# A nanobody against a bacterial putative aspartyl beta-hydroxylase

The starting design was a nanobody of 119 residues, seated against helices and adjoining loops of its target, a putative aspartyl beta-hydroxylase from bacteria.

Target: MNAAFYPLDDFPPLARLADHCALIQREVAALQAPLLDIDRTDKPHQQVHAELDEHLRQGGSYGWLKGWGAAGGNRDWTQYPLLFQDTPLAPALAALPQTLALLQTLDGIKVASLARLAPHSFLSTHRHPEIRAEGLLQMHLTLSAASEANYAYLNVAGQFHQHQAGSAVIFDGSQDHFVVNASQAPRTILYLEFNKARAGR

Starting nanobody: EVQLLESGGGEVQPGGSLRLSCAASGFPIEFDAMSWYRQAPGKQREWVSVINYSGRETYAESVKGRFTISRDNAKNTLYLQMSSLRAEDTAVYYCAKIDDTPGYFEIYWGQGTLVTVKP

Predicted structure:
Amino acid sequence: MNAAFYPLDDFPPLARLADHCALIQREVAALQAPLLDIDRTDKPHQQVHAELDEHLRQGGSYGWLKGWGAAGGNRDWTQYPLLFQDTPLAPALAALPQTLALLQTLDGIKVASLARLAPHSFLSTHRHPEIRAEGLLQMHLTLSAASEANYAYLNVAGQFHQHQAGSAVIFDGSQDHFVVNASQAPRTILYLEFNKARAGR
Amino acid sequence: EVQLLESGGGEVQPGGSLRLSCAASGFPIEFDAMSWYRQAPGKQREWVSVINYSGRETYAESVKGRFTISRDNAKNTLYLQMSSLRAEDTAVYYCAKIDDTPGYFEIYWGQGTLVTVKP
Repeated sequence: MNAAFYPLDDFPPLARLADHCALIQREVAALQAPLLDIDRTDKPHQQVHAELDEHLRQGGSYGWLKGWGAAGGNRDWTQYPLLFQDTPLAPALAALPQTLALLQTLDGIKVASLARLAPHSFLSTHRHPEIRAEGLLQMHLTLSAASEANYAYLNVAGQFHQHQAGSAVIFDGSQDHFVVNASQAPRTILYLEFNKARAGR
Repeated sequence: EVQLLESGGGEVQPGGSLRLSCAASGFPIEFDAMSWYRQAPGKQREWVSVINYSGRETYAESVKGRFTISRDNAKNTLYLQMSSLRAEDTAVYYCAKIDDTPGYFEIYWGQGTLVTVKP
């Protein structure tokens, strides 16, 4: 069965994480982090983490990575890495200690990051076949979005979910999907890739 | 009331071993997420290891393969077995409990126990 979306209640630990959205929102709202000149396009996670480590070794600050979808890295689609394979990234833990404490209670989290989509921006239709191949699903927990005229959406296989602050959705990103922010404010989510079998307990 | 009391710290030579204990009271540790942190002089407190709600153990890269987290539910005690100790492992080690009950969030800390690895 190739469902586009899965009920949050099928994953009680993730539902519990979503229940703490206000705490996560407060910590992230206080985050002061630069946009780095690191483009994650077409790089495995380990390579990106090695580039971050070198940046820090040279005295740089931890911050947002440029995403894919634009030459030289996408400044309108940025990510702030938090945790990989259940292990927090040390600078993220220092910056967001309560958020990382919550994430550390979970099992089977391959990737956790903040993801920000600028106003008047989108990512075209794409798919991640590795999600299905690795037995994973994805989650968006919306931390912030436009309070008025909110036009931020995820579409998976032709079905829409609106990014509203406090909302959560679990989906299969091995199917065609896109995101759009047609609002006048940025949209920020907590993004997870998680093991379907381990995270449902 | 939640209380955490660390013990087992001390002085040790490089390459040596120590076992830290964290006696918990006010809650059973059996199904809780429990962690070890450490703070070296002049540095921020850093995470060392966690045993999560499912019992899965995760370690900071700097200690992986050398440290083992475990718990004894009958004694309500969390342990950190440390081996192949290095000078950079010198720190005050803290036990922590994360309480993420719906509508509530708290991290409870112990008082810490000092580990000194001689240069």

All structures were computer models, and all effects on binding were predicted from them rather than measured. Numbering is sequential along each chain and follows no antibody scheme.

The binder's CDR3 lay on the helices, with Phe105 against target His20, Leu23, Gln98 and Leu102, Ile98 against target Ala101 and Thr105, and Asp100 paired with target Arg16. CDR2 faced the target loops bearing Asp86 and Asp107. Ala33 of CDR1 touched target Thr105, while framework Trp47 rested on target Thr87, Pro88, Leu93 and Gln104. Each variant was built on, and compared with, the best design so far, called the reference.

## F105R

The predicted affinity with F105R fell far below that of the starting design. The binder's phenyl ring had occupied a largely nonpolar patch around target Leu23 and Leu102, and with arginine the nanobody could not be placed reliably. Burying a charge against leucines was probably too costly.

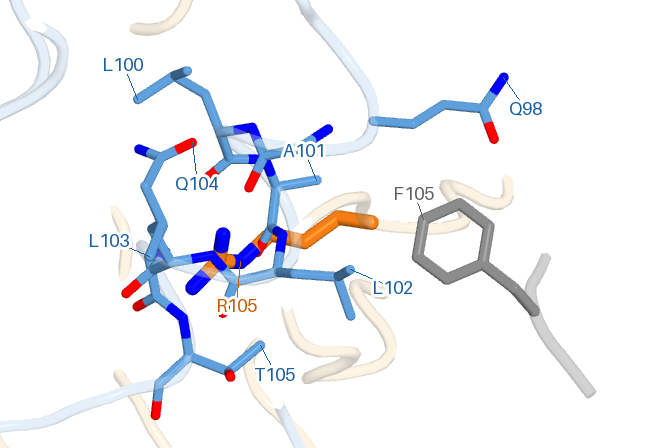
F105R laid onto the earlier pose, with the old side chain gray, the new one orange and target residues Gln98 to Thr105 blue. Each close-up shows one of several predicted models, with close polar atoms joined by dashes; the text counts only contacts that most of the models share.

## S54D

S54D was predicted to be unfavorable for binding. Ser54 in CDR2 had hydrogen-bonded to target Asp107, and the variant gave no convincing binding mode. Aspartate would replace a hydrogen-bond donor with a second carboxylate, so repulsion was the likely cause.

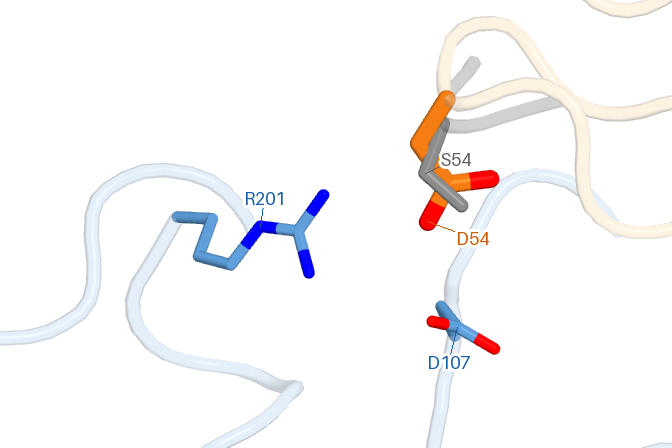
S54D laid onto the earlier pose, beside target Asp107 and Arg201.

## Y53E and T58S

Against the reference, Y53E with T58S came out stronger in the model. Binder Tyr53 had leaned on target Arg16 and Thr105, whereas glutamate formed a salt bridge with that arginine. Binder Thr58 had simply rested against target Asp86, whereas serine hydrogen-bonded to its backbone and to target Thr87.

These gains apparently outweighed the loss of hydrogen bonds from binder Ser54 to target Asp107 and from the binder's Tyr104 backbone to target His20. Neither CDR2 mutation could be credited alone, and both were carried forward.

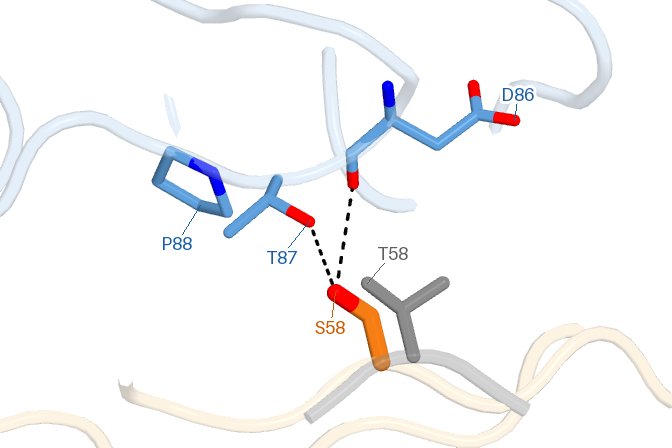
T58S with target Asp86, Thr87 and Pro88.

## T101S

With T101S, predicted binding held about level. Thr101 in CDR3 had only grazed target His20, and serine made a backbone hydrogen bond to it. That bond requires no particular side chain and brought no evident advantage, so threonine stayed.

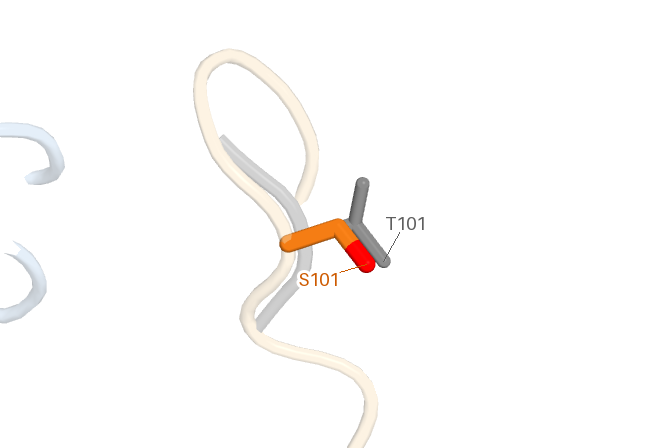
T101S, with no target residue near enough to be drawn.

## N52R

Once N52R was made, the nanobody was expected to bind far better. Asn52 in CDR2 had hydrogen-bonded to the backbone of target Leu106. Arginine kept that bond, reached the backbones of target Asp86 and Gln104 as well, and lay against target Asp86, Thr105, Leu106 and Asp107. Its length and multiple donors probably let it bridge carbonyls that asparagine could not span, in an acidic neighborhood suited to its charge.

Elsewhere, binder Tyr104 recovered its backbone bond to target His20, while binder Arg56 lost its packing against target Asp86 and binder Ser58 its bond to target Thr87. This variant became the reference.

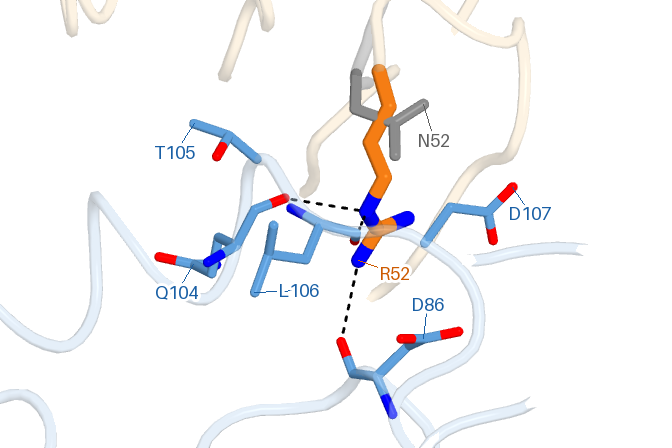
N52R with target Asp86 and Gln104 to Asp107.

## R52Q

In the model, R52Q moved binding sharply downward. The network from binder Arg52 to the target backbone gave way to an uncertain placement. Glutamine can donate hydrogen bonds too, but it presumably lacked the reach and charge to hold this site.

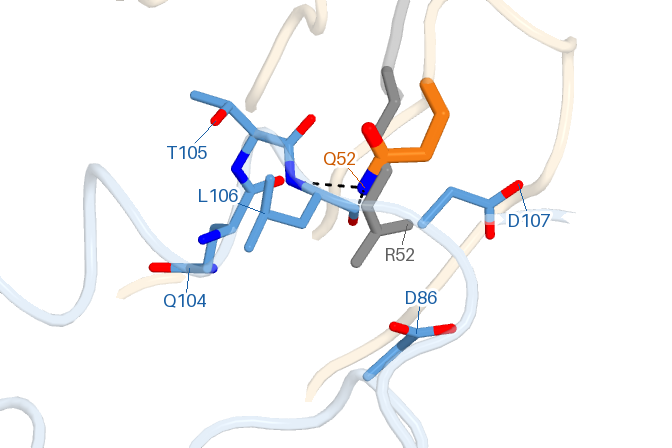
R52Q with target Asp86 and Gln104 to Asp107.

## A33S and G103Y

The computed affinity with A33S and G103Y trailed the reference by a wide margin. Ser33 in CDR1 touched target Thr105 as alanine had. In CDR3, Tyr103 met target Asp19 where glycine had made no lasting contact, and Asp100 gained a hydrogen bond to target Thr105. The contacts did not explain the loss. A buried hydroxyl or a loop deprived of glycine's flexibility might have been responsible, but the mutations were not separated.

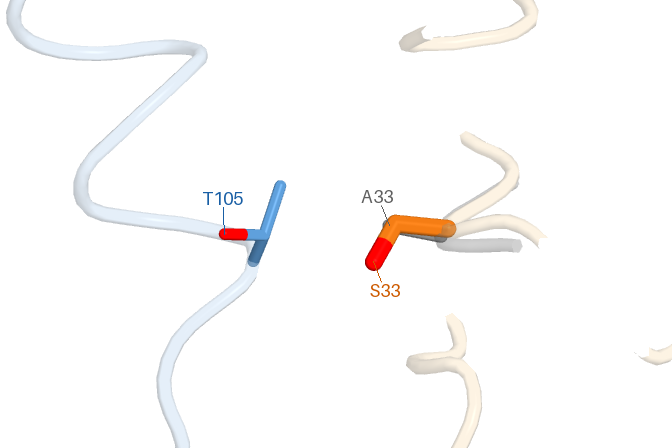
A33S beside target Thr105.

## P102H

P102H was unfavorable for modelled binding. Pro102 in CDR3 had brushed target Asp19, whereas histidine found no steady partner. Neighboring Thr101 also lost the backbone bond to target His20 that it made in this reference. Proline may have contributed mainly by shaping the loop.

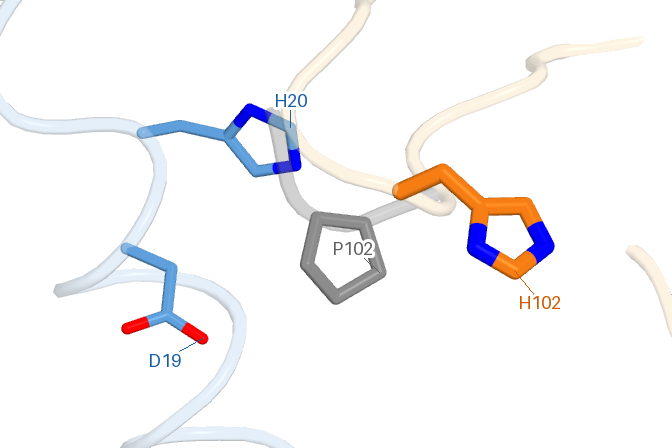
P102H with target Asp19 and His20.

## T101Y

Compared with the reference, T101Y was predicted to bind much more weakly. Tyrosine only skimmed target His20, and the backbone bonds to that histidine from binder positions 101 and 104 both disappeared. Binder Asp100 gained contacts with target Leu102 and Thr105, suggesting that CDR3 had shifted. Since serine had been tolerated earlier, bulk was the likely problem.

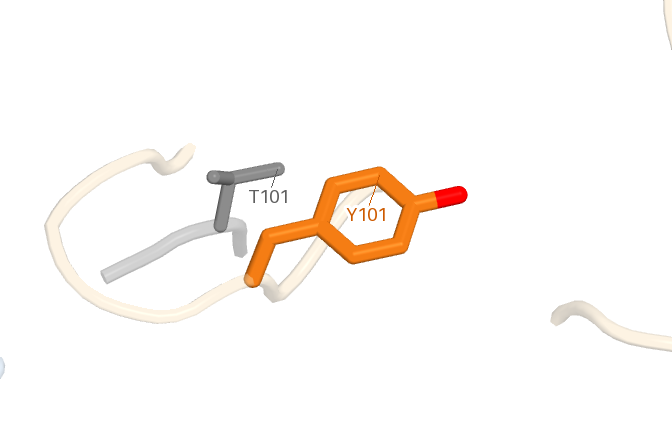
T101Y, with no target residue within drawing range.

## S58F

For S58F, computed binding worsened greatly. Binder Ser58 had hydrogen-bonded to the backbone of target Asp86, and the variant had no trustworthy docked position. Threonine and serine had both fitted here, so a large ring without a hydroxyl probably crowded the target loop.

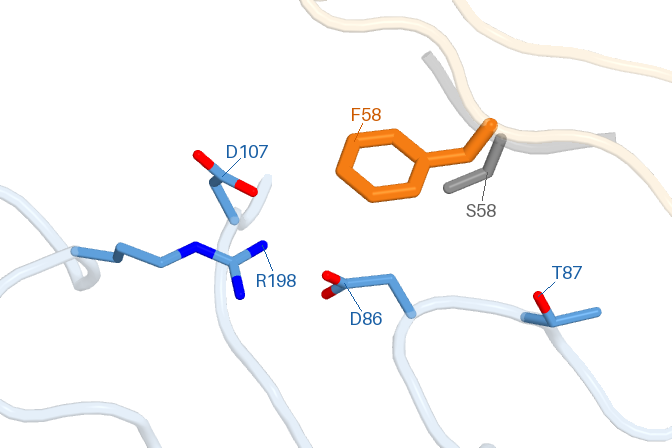
S58F with target Asp86, Thr87, Asp107 and Arg198.

## Y59L

With Y59L in place, the nanobody was expected to bind about equally well. Either side chain at this CDR2 position made only glancing contact with target Thr87. Binder Arg52 lost its packing against target Leu106, and binder Thr101 its bond to target His20, at no apparent cost. The mutation was not kept.

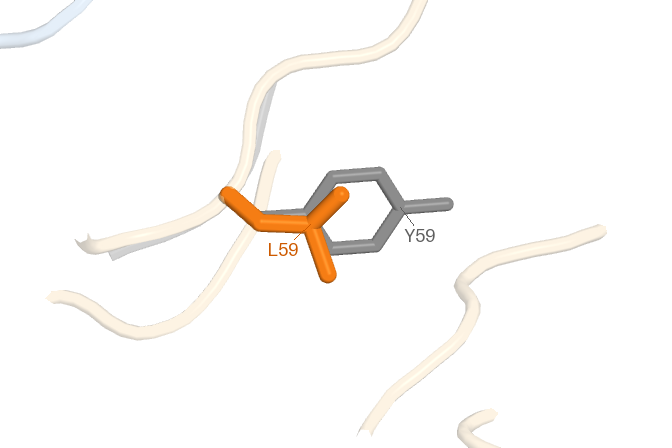
Y59L, with no target residue close enough to show.

## R52M and S54R

After R52M and S54R, modelled binding dropped steeply. In the reference, binder Arg52 held the target backbone and binder Ser54 again bonded to target Asp107, but the variant could not be docked with confidence. Methionine's side chain donates no hydrogen bonds, which would fit the loss seen with R52Q, although the added bulk at binder position 54 may have shared the blame.

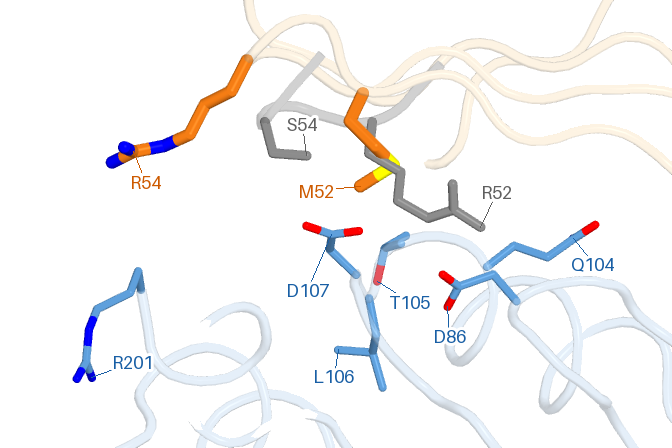
R52M and S54R with target Asp86, Gln104 to Asp107, and Arg201.

## E53D

The predicted affinity with E53D roughly equaled that of the reference. Binder Glu53 no longer held its salt bridge to target Arg16, and aspartate made no persistent contact either. Shortening an unengaged side chain seemed to matter little, and glutamate remained.

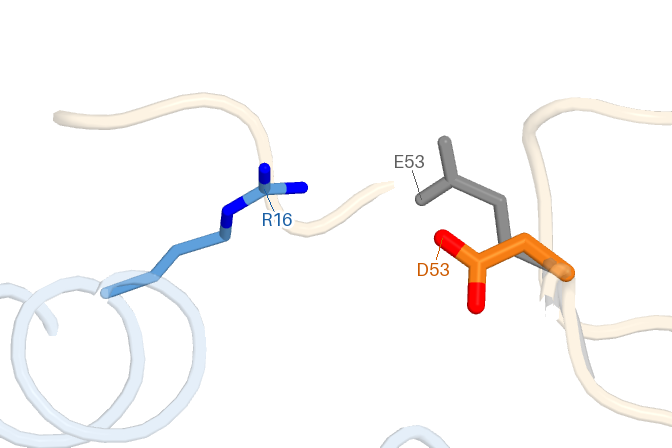
E53D near target Arg16.

## Y104N

Y104N was essentially neutral for predicted binding. Tyr104 in CDR3 had bonded to target His20 through its backbone, while asparagine made no stable contact. Neither the ring nor that bond alone appeared essential. The reference stood.

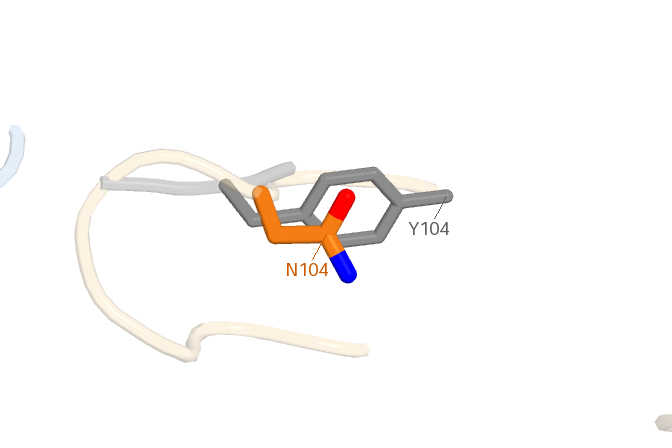
Y104N, with no target residue near enough to appear.

## R56G

Set against the reference, R56G gave stronger computed binding. Arg56 in CDR2 had formed a salt bridge with target Asp107 but also pressed against target Arg198. Glycine kept only a faint contact with the aspartate. Relief from the like-charge contact plausibly outweighed the lost salt bridge, though added backbone freedom may also have helped. The mutation was carried forward.

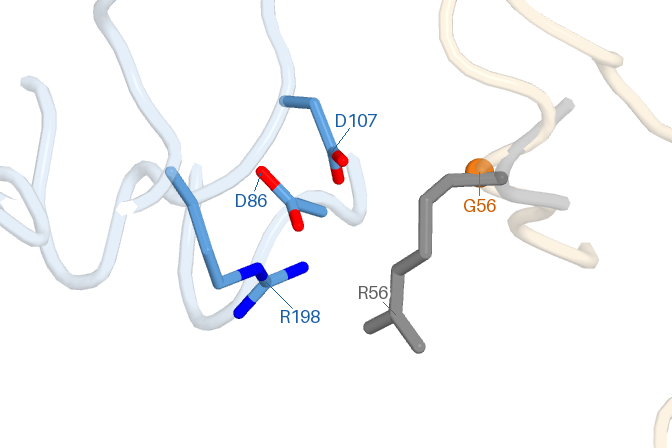
R56G with target Asp86, Asp107 and Arg198.

## I98M

With I98M, predicted binding worsened. Methionine in CDR3 covered target Ala101 and Thr105 just as isoleucine had, although binder Asp100 lost its packing against target Arg16. The contacts explained little; perhaps the stiffer, branched isoleucine supported the loop better.

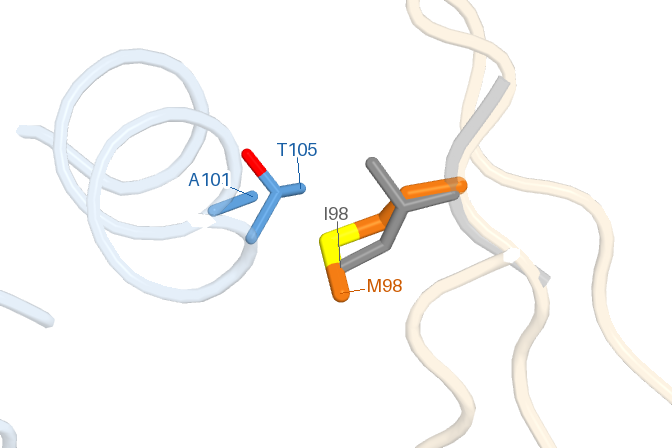
I98M with target Ala101 and Thr105.

## The final design and what the target wants

The best design carried N52R, Y53E, R56G and T58S, all in CDR2. It was predicted to bind far better than the start, with a confidently modelled interface.

Final nanobody: EVQLLESGGGEVQPGGSLRLSCAASGFPIEFDAMSWYRQAPGKQREWVSVIRESGGESYAESVKGRFTISRDNAKNTLYLQMSSLRAEDTAVYYCAKIDDTPGYFEIYWGQGTLVTVKP

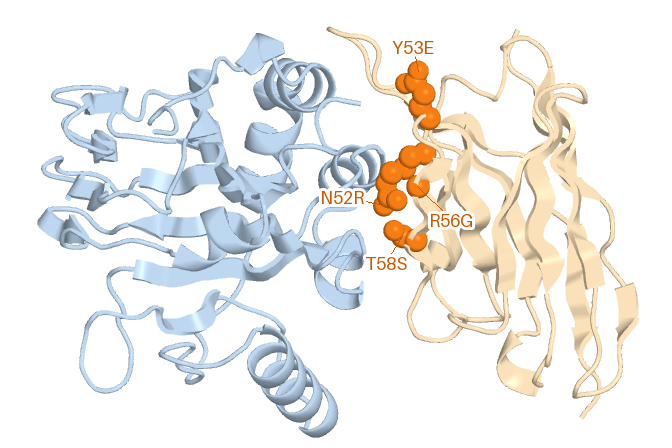
The final complex, with the target pale blue, the binder pale orange and the side chains changed from the start as orange spheres.

At the target's acidic loops, the predictions favored arginine at binder position 52, bonding to the backbones of target Asp86, Gln104 and Leu106. Around it they preferred small hydroxyl side chains at binder positions 54 and 58, and glycine over arginine at 56, near target Arg198.

On the helices, they favored keeping the binder's aromatic Phe105 and branched Ile98, supported by a small residue at 101 and proline at 102. Binder Trp47 and the salt bridge from binder Asp100 to target Arg16 remained in the interface but were never tested by mutation. Binder positions 53, 59 and 104 tolerated the substitutions tried.

The predictions argued against giving the binder a positive charge at 105, an acid at 54, large rings at 58 or 101, a shorter neutral residue at 52, or the pairing of A33S with G103Y.